The target is a DUF1640 domain-containing protein from a Hadesarchaea archaeon, possibly a single domain of it. The site is a largely helical, hydrophobic surface with charged residues along its edges, and the binder is a 63-residue minibinder with two helices.

Target sequence: MSSGVAASDVIRSMMRMGFSHDEIYDVLTGVGLPGEQIQLLTDRVSAEFHEAKLEPRTSRLGVEVERVFEGAFEELRSELFARMDSVARELEFVKVKLEKLGMQVVELQTLVERWQLSSTSGLSRVRCRRVNRVSTKRKVVKTKN

Starting binder: GMTAEEFMRELREFNADVKRTFQELEEAGASIEELAEHVERSMKEGFAMLARFLLEEEREAAQ

Predicted structure:
Amino acid sequence: MSSGVAASDVIRSMMRMGFSHDEIYDVLTGVGLPGEQIQLLTDRVSAEFHEAKLEPRTSRLGVEVERVFEGAFEELRSELFARMDSVARELEFVKVKLEKLGMQVVELQTLVERWQLSSTSGLSRVRCRRVNRVSTKRKVVKTKN
Amino acid sequence: GMTAEEFMRELREFNADVKRTFQELEEAGASIEELAEHVERSMKEGFAMLARFLLEEEREAAQ
């Protein structure tokens, strides 16, 4: 392994797996690399991804390690996605229930409005929950207590 | 120094422990957030193990 190759290989693998620059920084400072070196190498590897010029791993150990990580975590990732999908379905059911509750609230408001209009005028016209749509007459309204 | 074969064995044992802990957390009713955090922390620890091994090999090759 040449100088800087080991760190770049780790950074590249972590970026492939979706880790942020901050997460990569935290891991590599934890093993003793200087922060300035980590940022330099991370910027360099990040440019590889932006230009879509990813270097293949040149070390047999690096390829083997990547296979072990992919195998072990692919199973766990799949289980996490299945669980997330199940939660998403539960949230959809809750959303439907909230929509039904919202419809019930609107219906109750309509009934209260009809009751209020009946009480205030004795003969007031109630068309729907949209008073303005059917009555274009009058703002001269008697208020009753 | 540790050989590559010894490192790969330790990495596989670590991954087996990660899977066992994941299953224990599931059985204990851990939330999706808790399970995801376990996987992320474990992956980071695996990369720390790899980094320590590769950096030490690189250092020894430079001597």

Every structure and every effect on binding described here comes from a computational prediction, not a measurement.

## Round 1: M8R and F47L

Problem: Binder M8 lies against target L61, V65 and V68, while binder F47 sits among target S13, M14, M17, F19 and F69. What do arginine and leucine do in their places?

Solution: Predicted binding is far weaker, with no reliable pose, so the starting binder remains the working design. A charge in one greasy patch and a smaller side chain in another could both contribute.

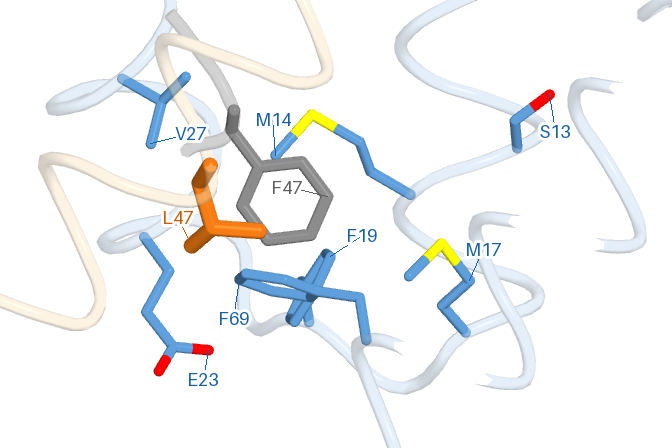
F47L near target M14, M17, F19 and F69, with the old side chain gray, the new one orange and target residues blue. Here and below, any dashes link polar atoms that lie close in one sampled model; the text follows the consensus of the predictions, so the two can differ.

## Round 2: K44E and A51N

Problem: Binder K44 forms a salt bridge with target E23 and touches F19 and V27; binder A51 nestles against target V10 and V31. How do glutamate and asparagine fare?

Solution: The pair scores far below the working design and cannot be confidently placed. Glutamate would repel target E23, and asparagine may be too large and polar between the valines.

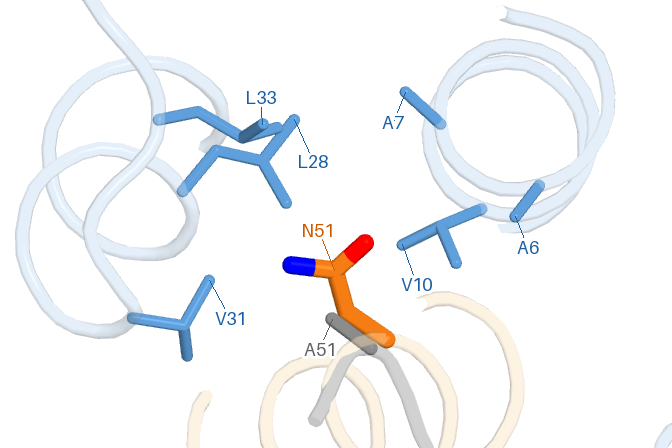
A51N, overlaid on the earlier pose, near target V10 and V31.

## Round 3: L55Y and E58Q

Problem: Binder L55 touches target L33, and binder E58 hydrogen-bonds to the backbone of target V5 and A6. What follows from tyrosine and glutamine here?

Solution: These mutations are expected to hurt greatly, and no dependable pose emerges. Neutral glutamine may hold backbone NH groups less well than a carboxylate, or tyrosine may crowd its neighbors.

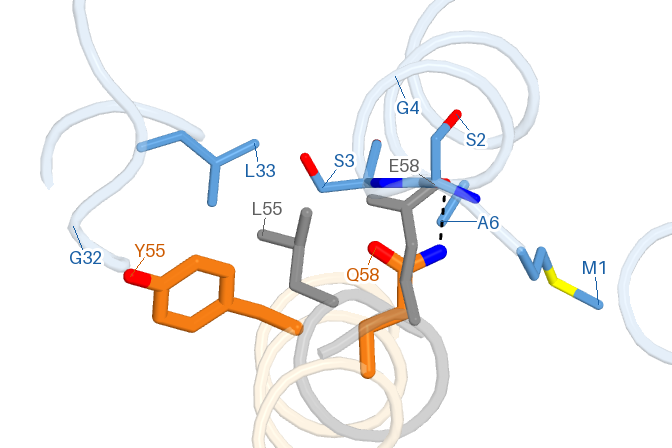
E58Q and L55Y near target S2, G4, A6 and L33.

## Round 4: E26I and V39L

Problem: Binder E26 sits near the like charge of target E79, and binder V39 contacts target L76 and L80. What happens with isoleucine and leucine?

Solution: Predicted binding is stronger, and both mutations enter the working design. I26 rests against target E79, while L39 meets target A72 and L76. Relief of repulsion, fuller hydrophobic packing or both may explain the gain.

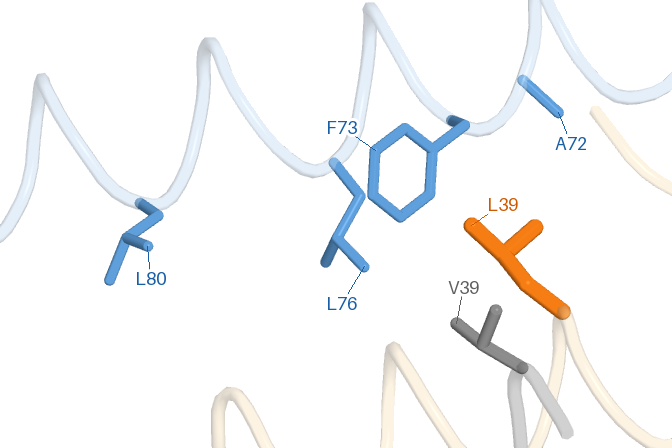
V39L beside target A72, F73, L76 and L80.

## Round 5: L50V and E58L

Problem: Binder L50 contacts target V10, L61 and V65, and binder E58 now hydrogen-bonds to target S2 and the A6 backbone. What is the effect of valine and leucine?

Solution: The pair is predicted to destabilize the complex severely, leaving no trustworthy pose, and is dropped. Valine probably reaches less far into the site, and leucine's side chain cannot make glutamate's hydrogen bonds.

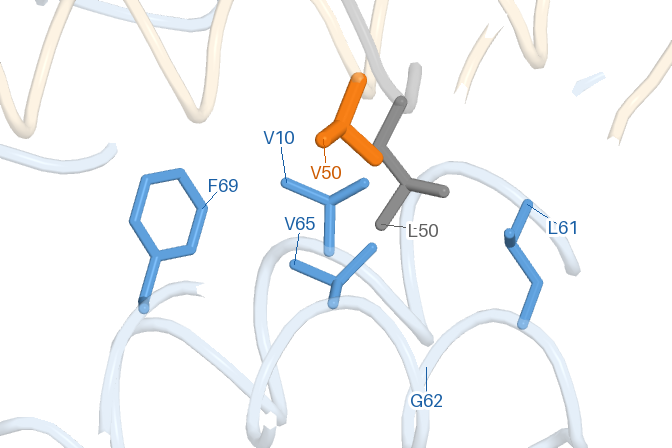
L50V near target V10, L61 and V65.

## Round 6: L11A and L55V

Problem: Binder L11 lies along target E64, V65 and V68, and binder L55 against target L33. How does shortening both affect the design?

Solution: The variant scores far below the working design. A11 touches only target F69, while V55 still reaches L33. Reduced hydrophobic burial is a likely cause, though the two mutations cannot be separated.

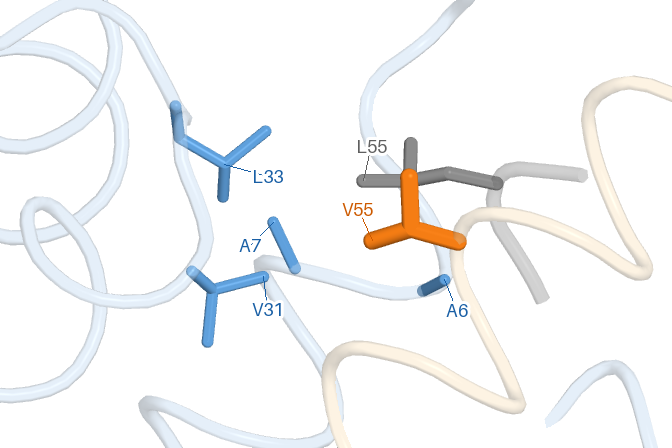
L55V near target V31 and L33.

## Round 7: I26E and M43R

Problem: Binder I26 touches target E79, and binder M43 contacts target F19 and F69. What comes of restoring glutamate at 26 and placing arginine at 43?

Solution: The pair is predicted to be about neutral and is not kept. E26 again lies near the like charge of target E79. R43 rests on target F19 and F73 and hydrogen-bonds to the M17 backbone. Either both mutations matter little or their effects cancel.

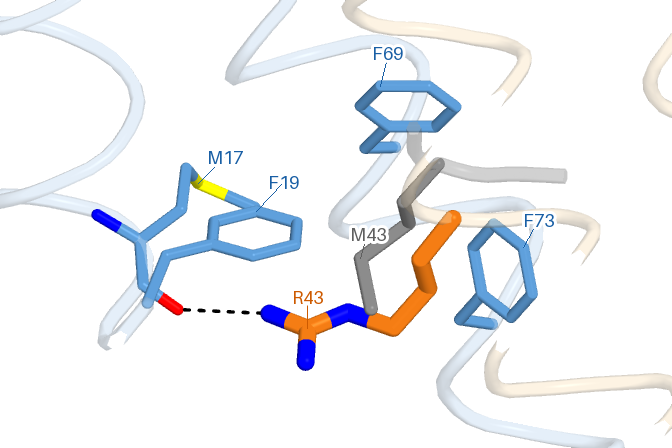
M43R among target M17, F19, F69 and F73.

## Round 8: M43E and L50Y

Problem: Binder M43 meets target F19 and F69, and binder L50 meets target V10, L61 and V65. What do glutamate and tyrosine bring?

Solution: They are predicted to stabilize the complex, and both join the working design. E43 lies against target F19 and F73 and forms a salt bridge with R77. Y50 keeps leucine's partners and adds a hydrogen bond to the target G62 backbone. Each seems to combine packing with a polar contact, but neither can be credited alone.

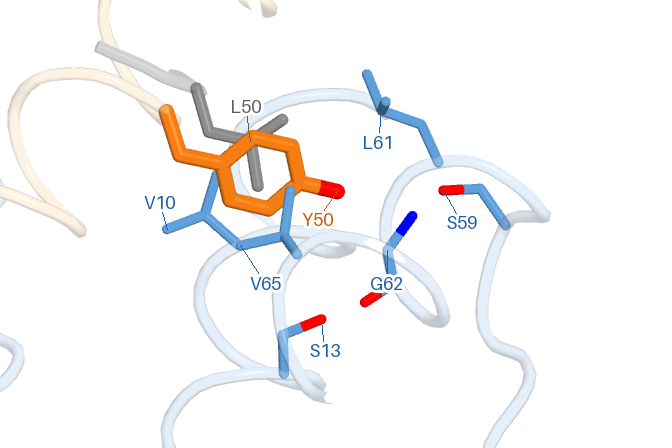
L50Y beside target V10, L61, G62 and V65.

## Round 9: M8I and I32N

Problem: Binder M8 contacts target L61, E64, V65 and V68, and binder I32 contacts target M84 and V87. How do isoleucine and asparagine compare?

Solution: Predicted binding is essentially unchanged, and the working design stays. I8 keeps methionine's partners except target V68. N32 touches target L80 and M84 and hydrogen-bonds to R83, perhaps offsetting lost hydrophobic contact.

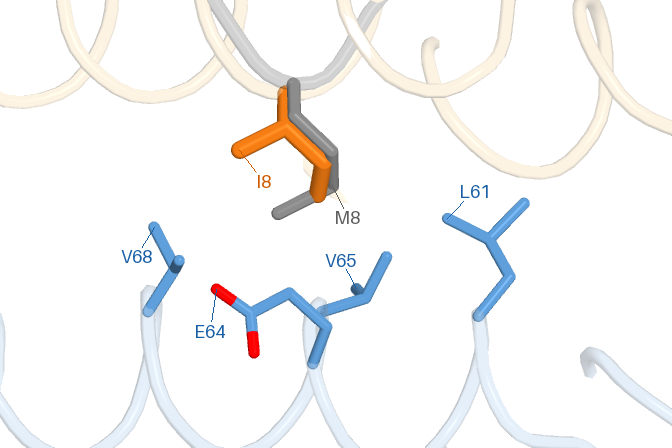
M8I near target L61, E64, V65 and V68.

## Round 10: L11P and F53Y

Problem: Binder L11 rests on target V65 and F69, and binder F53 on target L61. What do proline and tyrosine do here?

Solution: The pair is predicted to be strongly deleterious, with no credible pose. Proline disrupts helices and gives up leucine's reach, making it the likelier cause, although F53Y is not tested alone.

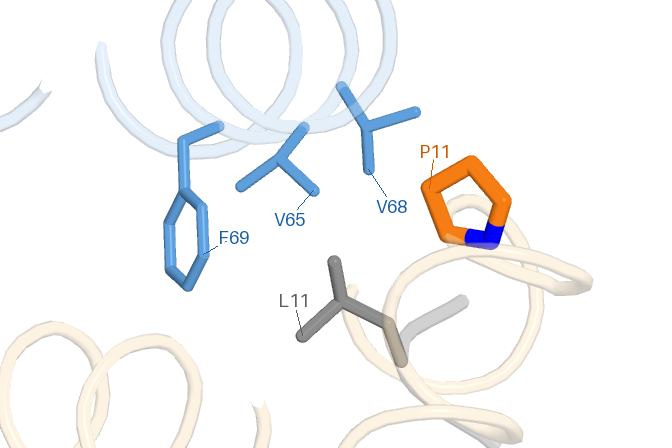
L11P, overlaid on the earlier pose, near target V65, V68 and F69.

## Round 11: E43D and A48T

Problem: Binder E43 pairs with target R77 and touches F19 and F73, while binder A48 only grazes target V27 and V31. What changes with aspartate and threonine?

Solution: Predicted binding is weaker, so neither is kept. D43 retains the aromatic contacts but loses the salt bridge, probably because it is too short. T48 still just brushes the valines, though threonine's lower helix propensity may also cost something.

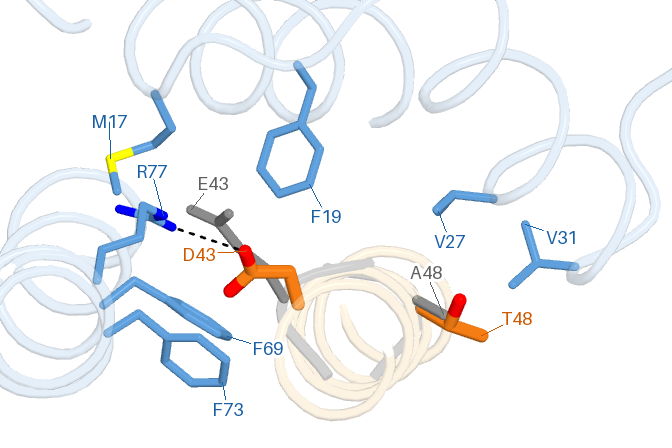
E43D and A48T with target F19, V27, V31, F73 and R77.

## Round 12: K44Q and F47Y

Problem: Binder K44 touches target E23 and V27, and binder F47 is surrounded by target S13, M14, M17, F19, V65 and F69. How do glutamine and tyrosine perform?

Solution: The variant scores far below the working design. Q44 loses contact with target E23, while Y47 keeps the ring's partners and hydrogen-bonds to target S13. The contacts do not explain so large a drop; burying a hydroxyl or removing the positive charge may be costly.

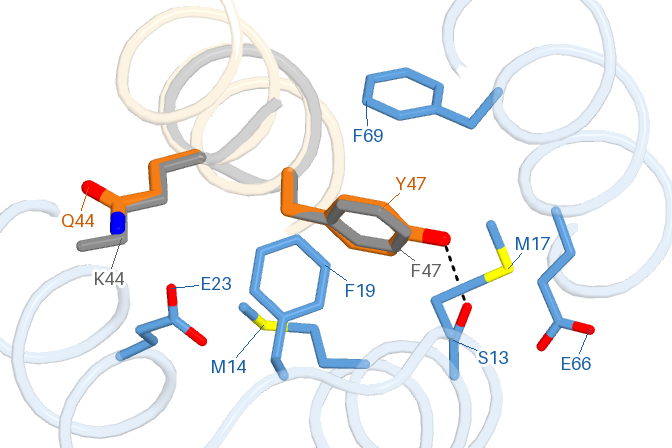
F47Y and K44Q near target S13, M17, F19, E23 and F69.

## Round 13: F47V and L55F

Problem: Binder F47 occupies the pocket around target M14, M17 and F19, and binder L55 touches target L33. What if the first shrinks and the second grows?

Solution: This is expected to hurt considerably. V47 loses target S13, M17 and V65, and binder Y50 loses its hydrogen bond. F55 adds target A6, A7 and V31, but an underfilled pocket at 47 plausibly outweighs those contacts.

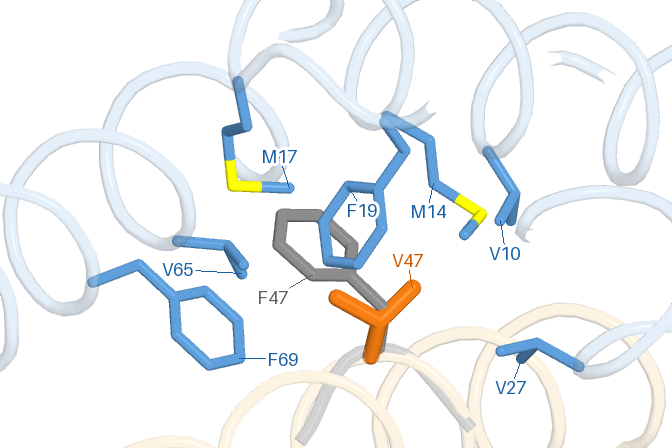
F47V among target M14, M17, F19, V65 and F69.

## Round 14: L11R and L54E

Problem: Binder L11 contacts target V65 and F69, while binder L54 lightly brushes target A6, D9, V10 and L61. What is the effect of charging both positions?

Solution: Predicted binding is much weaker, and the binder finds no convincing pose. Arginine would face a hydrophobic patch, and glutamate could repel target D9.

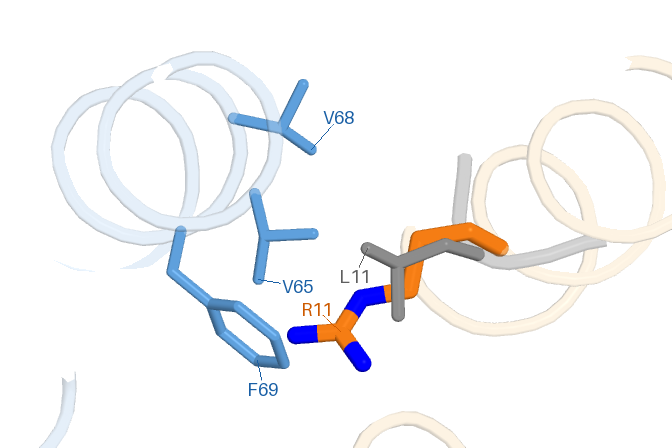
L11R, overlaid on the earlier pose, near target V65, V68 and F69.

## Round 15: K19D and L39W

Problem: Binder K19 forms a salt bridge with target E75 and touches L76; binder L39 contacts target F73, L76 and R77. How do aspartate and tryptophan fare?

Solution: They are predicted to destabilize the complex greatly, with no reliable placement. Aspartate would turn attraction to target E75 into repulsion, and tryptophan may overfill a space that accepts valine or leucine.

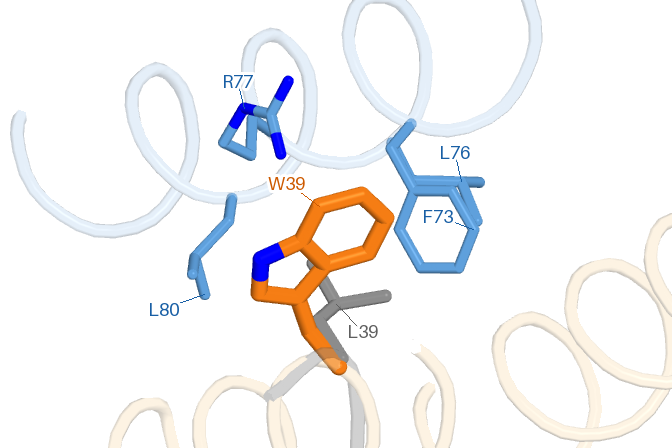
L39W, overlaid on the earlier pose, near target F73, L76, R77 and L80.

## Round 16: I32N and E40T

Problem: Binder I32 touches target M84 and V87, and binder E40 sits near the like charge of target E23. What do asparagine and threonine change?

Solution: The pair scores about level with the working design and is not adopted. N32 again touches target L80 and M84 and hydrogen-bonds to R83, while T40 makes no lasting contact. Binder Y50 loses its hydrogen bond, suggesting that this bond is not essential.

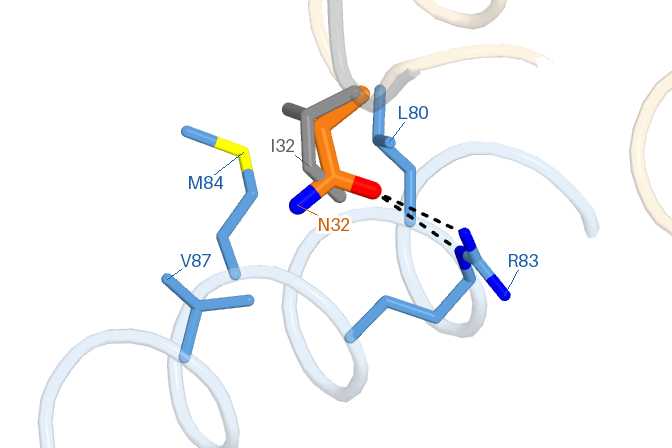
I32N beside target L80, R83, M84 and V87.

## What the target wants

The best design comes from round 8 and carries E26I, V39L, M43E and L50Y. It scores above the start, with a confidently predicted interface.

Final binder: GMTAEEFMRELREFNADVKRTFQELIEAGASIEELAEHLERSEKEGFAMYARFLLEEEREAAQ

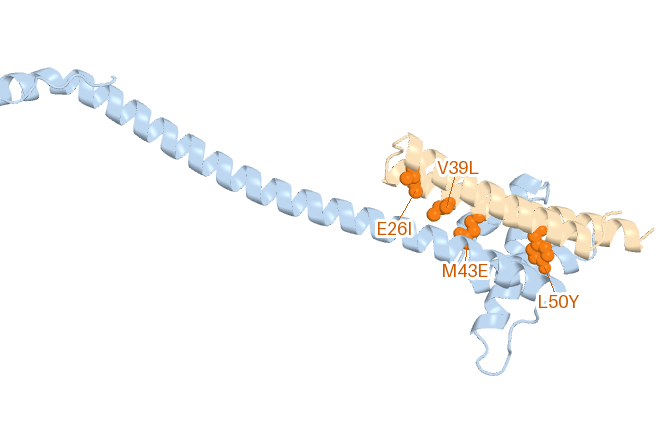
The final complex, with the target pale blue, the binder pale orange and the mutated side chains as orange spheres.

Because the mutations come in pairs, preferences at single positions are inferences. The predictions favor a hydrophobic core on the binder: phenylalanine at 47 in the pocket lined by target M14, M17, F19 and F69, leucine at 11, and methionine or isoleucine at 8 against target L61 and V65. They also favor leucine at 39 against target L76, tyrosine at 50 reaching toward target G62, a small A51, and leucine at 55 beside target L33.

Around that core, the predictions favor binder K19 opposite target E75, K44 near target E23, E43 reaching target R77, and E58 hydrogen-bonding to the backbone of target V5 and A6. Binder positions 26, 32 and 40 appear more forgiving.

The changes they disfavor include shrinking the core side chains, burying charges or a hydroxyl at 47 or 11, and placing proline in the first helix. Tryptophan at 39 and acidic residues in place of either interface lysine also look best avoided.